Researcher: The target is a WXG100 family type VII secretion target from Nocardia.

Target sequence: MSEIEVYTEKLRTAAGDNEAVQGGLRGIIRAAENAFAVGTAAWGDDKFGAQFAEGPDGFNARMKNLIEGAESMAESYKEQAKGQYNGAKALDNAEDAGTLGFQT

Starting minibinder: GELIDLLGIFVAEVLEVFERDPGSPALRRAFKNLLSEILKKLKETDDDDDEDDEENKELIAAIKKALKIIDESEEDDEEEDD

Folding the sequences together gives this model.
């Protein structure tokens, strides 16, 4: 296996890992959105519960910020995986153009 | 890293909720699902991340403890008899 092939395999492995992280984050985000919806329903009808859940220091704001942060991280992992796959593909194309005839 | 930090904050928020307000059965079930998803991800990430292994294990232990607390709080909703 050439050094280029070893490197592209590492890129694809890292891209797969980043996709797995993105997938896991999406599962966590959906579970958090459900918990957020349940909490909003549970606390929003009661002035005391609303004070716990609402406002800049409340649970709703903190959970919303966490969900947005998780969405941003998931997007970053997705974009990194895409770039790593594209990089590996570009190196394979260069390898094929330069060395494909030697393999057959 | 940042992923572990984010997940730790999710766990801390869930624990704060149950310390302040045990919540409804629906709320406990929703947070149990959230913790379960985080736990699954941490176990999968642990295979690929040797530098964060100790932090992952501590967070995993905290999640398992929180799930146990939630399960004990669900005694009126579920038939945990044995």
């Amino acid at each position: 296996m050439s050094e280029i092939e070893v490197y592209t395999e590492k890129l694809r492995t890292a891209a797969g890992d980043n996709e797995a992280v993105q997938g896991g984050l999406r599962g966590i985000i959906r579970a958090a959105e459900n918990a957020f919806a349940v909490g909003t329903a549970a606390w929003g009808d009661d002035k005391f519960g609303a004070q716990f859940a609402e406002g800049p220091d409340g649970f709703n704001a903190r959970m919303k910020n966490l969900i947005e942060g998780a969405e941003s991280m998931a997007e970053s992992y997705k974009e990194q995986a895409k770039g790593q796959y594209n990089g590996a593909k570009a190196l394979d194309n260069a390898e094929d153009a330069g060395t494909l005839g030697f393999q057959t | 890293g940042e992923l572990i930090d984010l997940l730790g904050i999710f766990v801390a928020e869930v624990l704060e909720v149950f310390e302040r307000d045990p919540g409804s059965p629906a709320l406990r079930r929703a947070f149990k699902n959230l913790l379960s998803e985080i736990l699954k991800k941490l176990k999968e990430t642990d295979d690929d991340d040797d530098e964060d292994d100790e932090e992952n294990k501590e967070l995993i232990a905290a999640i398992k403890k929180a799930l146990k607390i939630i399960d004990e709080s669900e005694e009126d909703d579920e038939e945990e008899d044995d």

Modeller: All structures and effects here are computed, and none comes from experiment.

Researcher: Say whether Val17Ala + Phe31Tyr + Leu34Arg raises predicted binding.

Modeller: It doesn't; it lowers it, and the candidate has no reliable placement. In the starting binder, Val17 on helix 1 touches target Trp43, Phe52 and Phe59. On helix 2, Phe31 meets target Ala35 and Phe59, and Leu34 meets target Ala31 and Ala32. Shrinking one side chain and adding polarity to the others probably suits this greasy surface poorly.

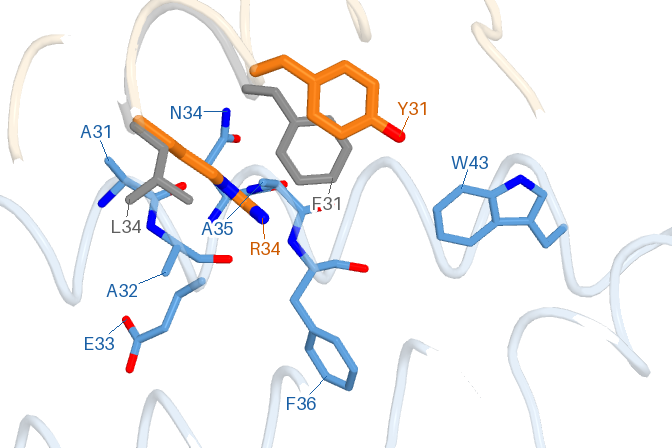
Leu34Arg and Phe31Tyr overlaid on the earlier pose near target Ala31, Ala32, Ala35 and Trp43, with old side chains gray, new ones orange and target residues blue. Throughout, dashed lines are the polar contacts of just the one model drawn; the text goes by what most predictions agree on, which may be fewer bonds.

Researcher: Does Glu2Ala + Lys41Leu + Asp48Met weaken or strengthen the modelled grip?

Modeller: It strengthens it greatly, and this becomes the incumbent. Leu41 on helix 2 keeps lysine's contacts with target Val21, Gly24 and Ile28 and adds Leu25. In the binder's loop, Asp48 sits near the like-charged target Asp17, whereas Met48 packs against Asp17 and Val21. Binder position 2 only grazes target Met73 either way. Better nonpolar packing and relief of repulsion are plausible causes, though their shares are unknown.

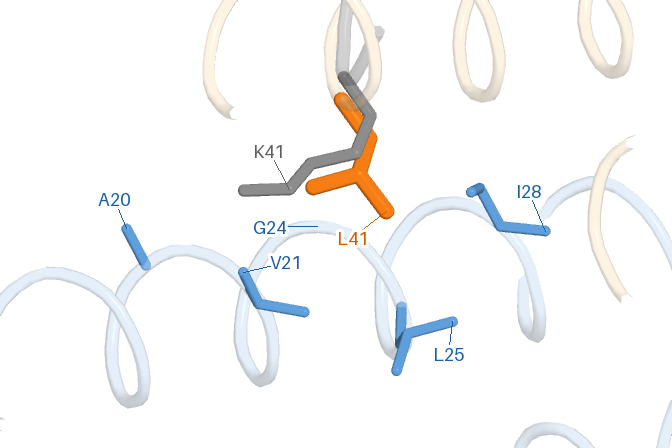
Lys41Leu beside target Val21, Gly24, Leu25 and Ile28.

Researcher: In which direction does Phe10Glu + Glu13Asp + Arg20Gln push predicted binding?

Modeller: Sharply downward. Phe10, on binder helix 1, spans target Ile28, Ala32, Met63, Leu66 and Ala70, while glutamate reaches only Asn65 and Leu66. Binder Asp13 keeps the salt bridge to target Arg62, and Gln20 still touches target Phe52. Neighbouring contacts shift too, but I suspect the charge introduced at a hydrophobic patch.

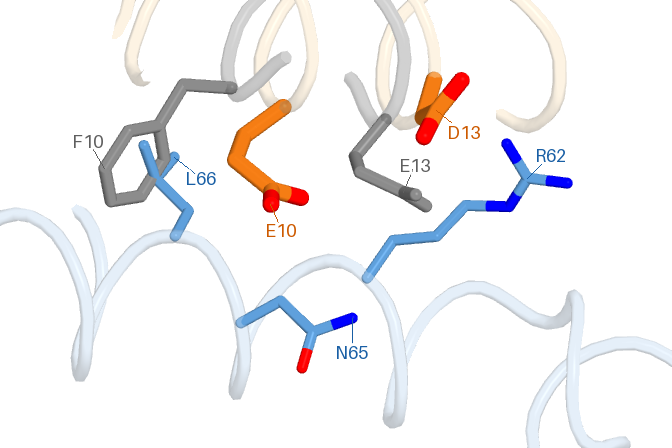
Phe10Glu and Glu13Asp near target Arg62, Asn65 and Leu66, with the old binder overlaid on the new pose.

Researcher: Say whether Ile9Gly + Pro22Lys + Ser73Lys improves computed binding.

Modeller: It doesn't; binding is about flat, so the incumbent stays. Binder position 9 largely lets go of target Leu66, while binder Leu6 picks it up. Lys22 in the loop reaches target Trp43 and Phe52, which proline does not, and position 73 on helix 3 stays clear of the target. Gains and losses may cancel.

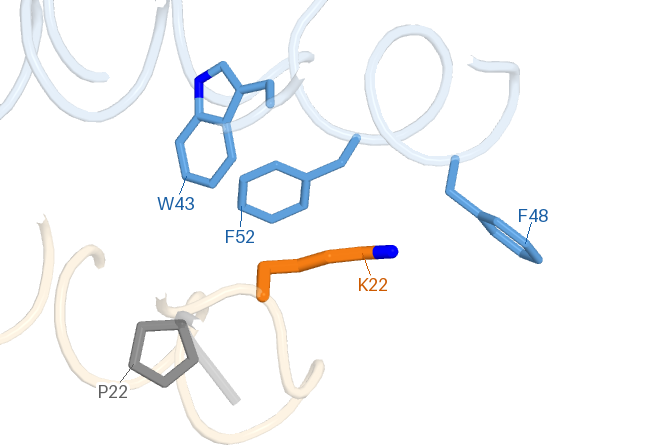
Pro22Lys beside target Trp43, Phe48 and Phe52.

Researcher: Is the predicted grip weaker or stronger with Glu16Tyr + Ala30Gly + Leu34Gly?

Modeller: Much weaker, with no dependable pose. The incumbent's Glu16 pairs with target Arg62, Ala30 rests on target Ala35 and Val38, and Leu34 covers target Ile28, Ala31 and Ala32. Tyrosine cannot form that salt bridge, and the glycines remove packing surface and may loosen helix 2.

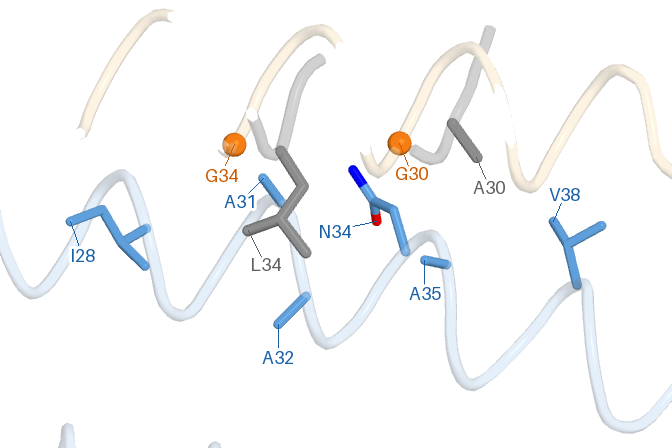
Leu34Gly and Ala30Gly near target Ile28, Ala31, Ala32, Ala35 and Val38.

Researcher: Which way does Phe10Tyr + Glu16Gly + Ile38Trp move modelled binding?

Modeller: Far downward, and the pose is uncertain. Tyrosine brings a hydroxyl to binder Phe10's nonpolar site, glycine gives up the pairing with target Arg62, and tryptophan may be too bulky where Ile38 on helix 2 meets target Ile28. Any of these could be responsible.

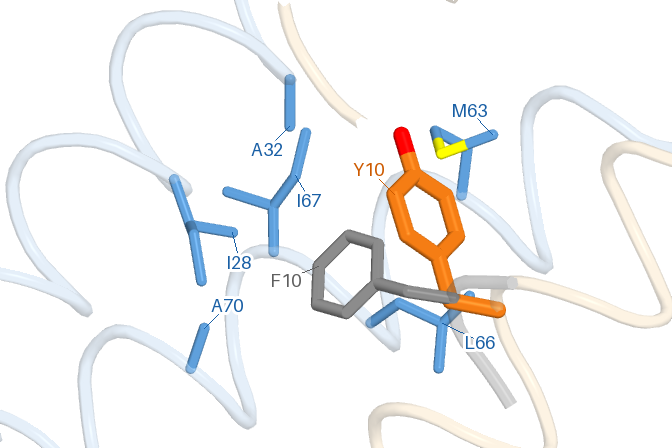
Phe10Tyr among target Ile28, Ala32, Met63, Leu66, Ile67 and Ala70.

Researcher: Say whether Lys43Glu + Ala62Lys + Ser73Lys raises predicted binding.

Modeller: It does, and this candidate is the new incumbent. Binder position 43 lies on helix 2, and 62 and 73 on helix 3. None touches the target steadily before or after, so contacts don't explain the gain.

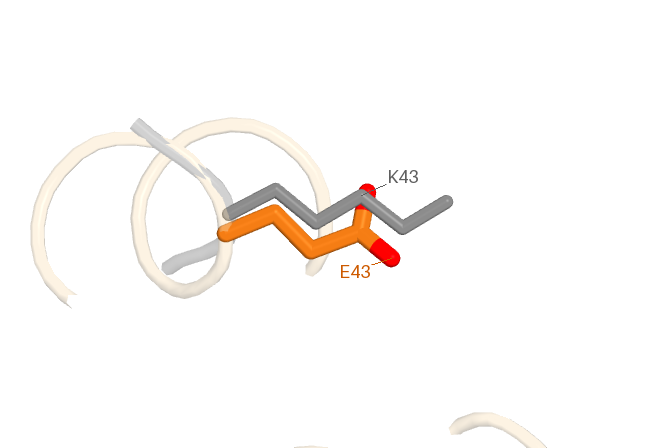
Lys43Glu, with no target residue near enough to draw.

Researcher: Does Pro22Lys + Arg28Leu + Asn33Asp loosen or tighten the computed grip?

Modeller: It loosens it, so the incumbent stands. Binder Lys22 reaches target Trp43, while on helix 2 position 28 stays out of contact and 33 still only brushes target Ala31. Elsewhere, binder Glu16, Ala30 and Phe31 lose target Phe52, Val38 and Trp43 respectively, suggesting an indirect cost.

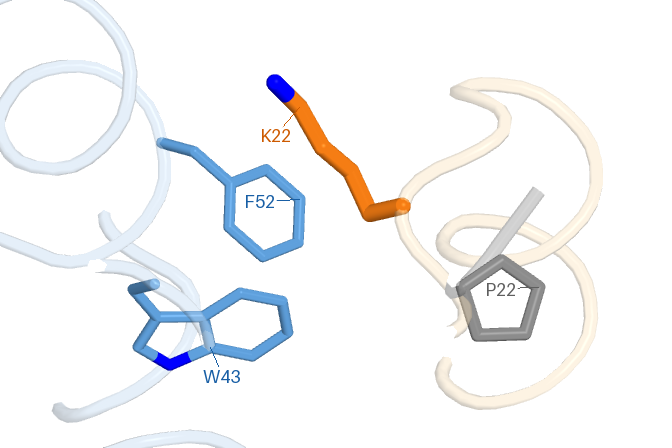
Pro22Lys near target Trp43 and Phe52.

Researcher: In which direction does Glu16Lys + Val17Asn + Ala26Leu push predicted binding?

Modeller: Downward. Binder Lys16 puts a positive charge beside target Arg62, where glutamate forms a salt bridge. Polar Asn17 keeps target Phe59 but loses Trp43, and position 26 on helix 2 hardly reaches target Val38 with either residue. Repulsion and poorer aromatic packing are the likely costs.

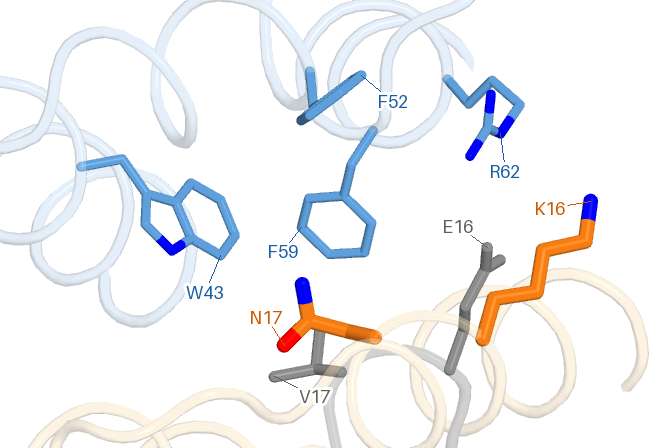
Val17Asn and Glu16Lys near target Trp43, Phe52, Phe59 and Arg62.

Researcher: Say whether Leu27Val + Asn33Met + Glu37Asn increases modelled binding.

Modeller: It doesn't; binding is roughly level, and the incumbent remains. Along binder helix 2, Val27 meets target Val38 and Trp43 as leucine does, and Met33 only skims target Ala31. Asn37 keeps target Ile28 and Ala31 but drops Gly27. The preserved packing may explain the tolerance.

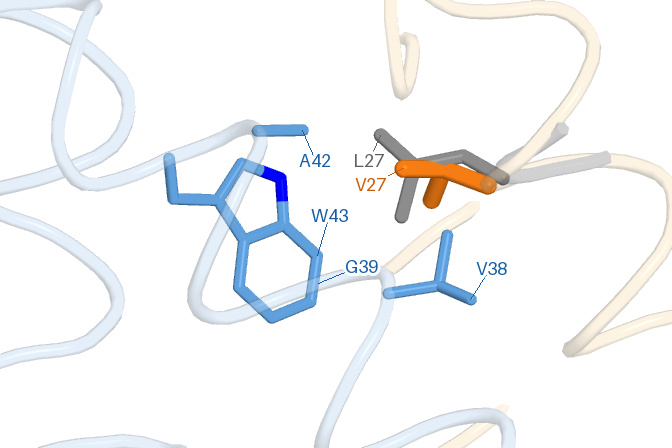
Leu27Val beside target Val38, Gly39, Ala42 and Trp43.

Researcher: Does Leu3Val + Leu7Arg + Leu34Met weaken or strengthen the predicted grip?

Modeller: It weakens it greatly, leaving no trustworthy pose. The incumbent's Leu3, early in helix 1, touches target Val21, Leu25 and Met73, and valine may fall short of them. Arg7 brings charge to a position that grazes target Ile28, while Met34 reshapes the side chain covering that same residue. Their effects can't be separated.

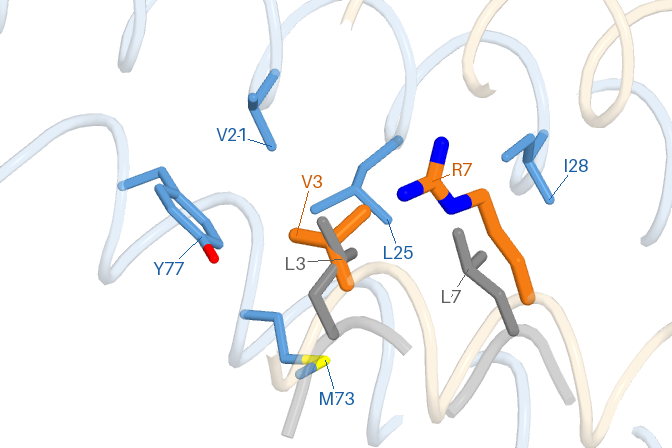
Leu3Val and Leu7Arg near target Val21, Leu25, Ile28, Met73 and Tyr77.

Researcher: Where does Phe10Val + Arg20Phe + Leu27Ile take computed binding?

Modeller: Nowhere; it stays about level, and the incumbent is kept. Of Phe10's broad target patch, binder Val10 retains only Leu66. But Phe20, at the end of helix 1, extends from target Phe52 to Trp43, Phe48 and Gly49. Binder Ile27 adds target Ala42, and binder Asp21 gains a hydrogen bond to Trp43. These gains may offset the lost ring.

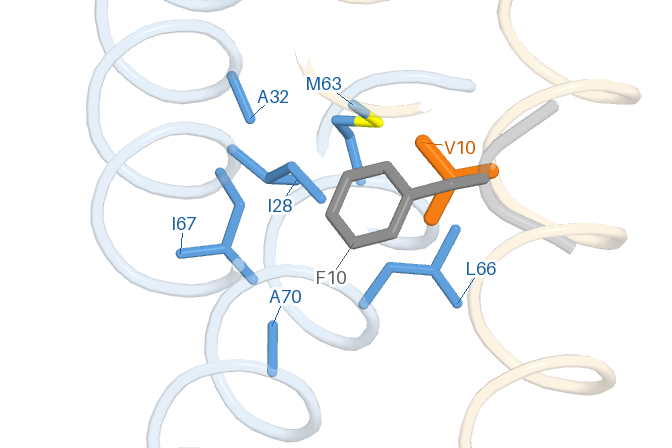
Phe10Val among target Ile28, Ala32, Met63, Leu66, Ile67 and Ala70.

Researcher: Say whether Leu3Met + Arg20Leu + Phe31Trp raises predicted binding.

Modeller: It doesn't; it lowers it. Binder Met3 keeps target Met73 but trades Val21 and Leu25 for Tyr77. Trp31 swaps target Trp43 for Met63, and Leu20 touches only target Phe52, as arginine does. All are hydrophobic, so shape probably matters as well as greasiness.

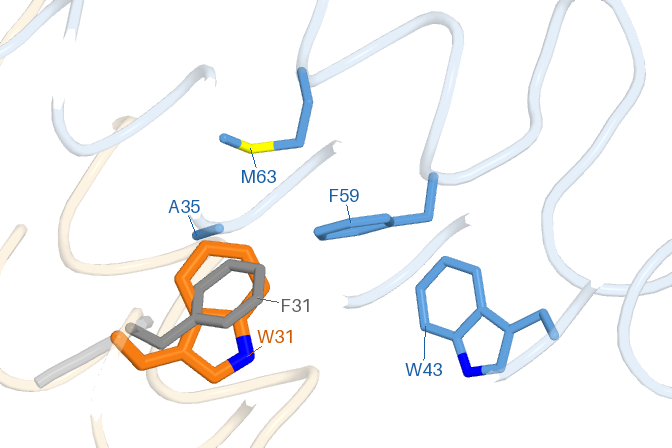
Phe31Trp beside target Ala35, Trp43, Phe59 and Met63.

Researcher: Is the modelled grip looser or firmer with Leu6Lys + Ile9Val + Glu13Ala?

Modeller: Far looser. On binder helix 1, Lys6 abandons target Ala70 and Met73 and merely brushes Gly69. Val9 no longer holds target Leu66, and Ala13 cannot form the salt bridge to target Arg62. Neighbouring binder residues lose contacts too, suggesting that much of this helix sits less snugly.

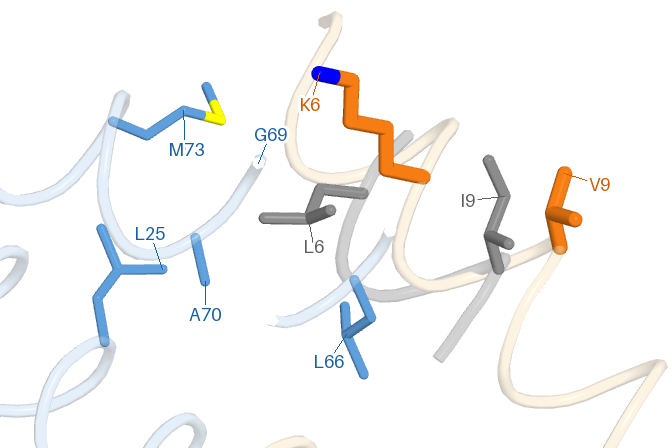
Leu6Lys and Ile9Val near target Leu66, Gly69, Ala70 and Met73.

Researcher: In which direction does Phe10Ile + Ala30Val + Asn33Phe push predicted binding?

Modeller: Steeply downward, with no convincing placement. Binder Ile10 lacks the ring's reach, and Val30 may crowd target Ala35 and Val38, where alanine fits. Phe33 adds bulk at the interface's edge, by target Ala31. Since valine at position 10 is tolerated in other company, ring loss may not be the whole explanation.

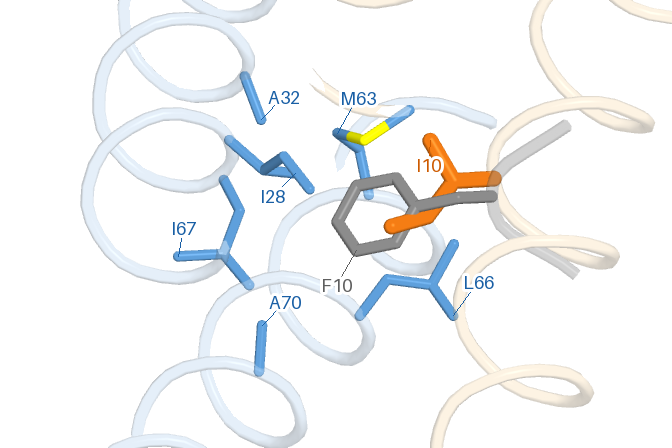
Phe10Ile among target Ile28, Ala32, Met63, Leu66, Ile67 and Ala70.

Researcher: Say whether Glu13Pro + Leu27Ile + Leu34Met improves computed binding.

Modeller: It doesn't; it lowers it greatly. Binder Pro13 touches target Arg62 but loses the salt bridge and target Leu66, and proline may distort helix 1. Met34 exchanges target Ile28 for Met63, while binder Phe10 loses target Ala32. Ile27 keeps leucine's contacts and seems the least likely cause.

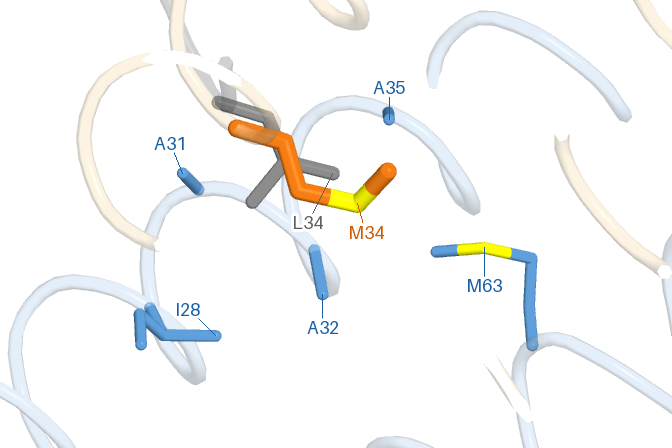
Leu34Met beside target Ile28, Ala31, Ala32, Ala35 and Met63.

Researcher: Which design comes out best overall?

Modeller: The one carrying Glu2Ala + Lys41Leu + Asp48Met and Lys43Glu + Ala62Lys + Ser73Lys. Its interface is confidently modelled, and it is predicted to bind far better than the start.

Final sequence: GALIDLLGIFVAEVLEVFERDPGSPALRRAFKNLLSEILKLLEETDDMDDEDDEENKELIAKIKKALKIIDEKEEDDEEEDD

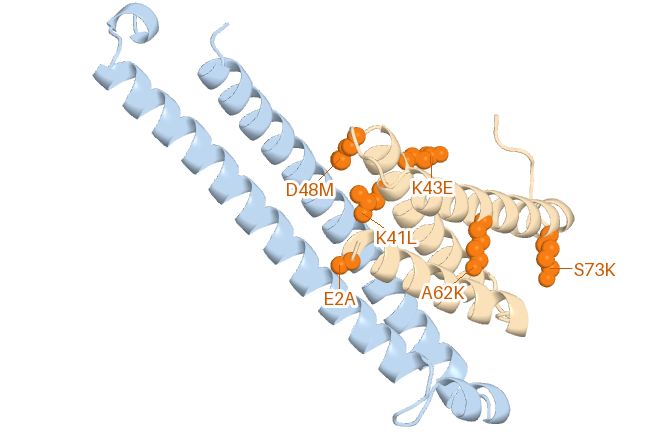
The whole final complex, with the target pale blue, the binder pale orange and side chains that differ from the start as orange spheres.

Researcher: What does this target want from a binder?

Modeller: The predictions favor two helices presenting a fitted hydrophobic face, though grouped replacements leave each position's role an inference. On binder helix 1, that means leucines at 3 and 6 by target Met73, Phe10 spanning target Ile28 to Ala70, and Val17 against target Trp43 and Phe59. Glutamates at 13 and 16 pair with target Arg62.

On helix 2, they favor a branched aliphatic residue at 27, small Ala30, Phe31 against the target's aromatics, and Leu34, Ile38 and Leu41 around target Ile28. Uncharged Met48 suits the spot by target Asp17 and Val21. Binder positions 9 and 37 appear more forgiving, and phenylalanine at 20 is a possibility, although its candidate only draws level.

The predictions argue against like charges beside target Asp17 or Arg62, polar groups within the hydrophobic face, proline or glycine at the main helical contacts, and assuming that one greasy side chain can stand in for another.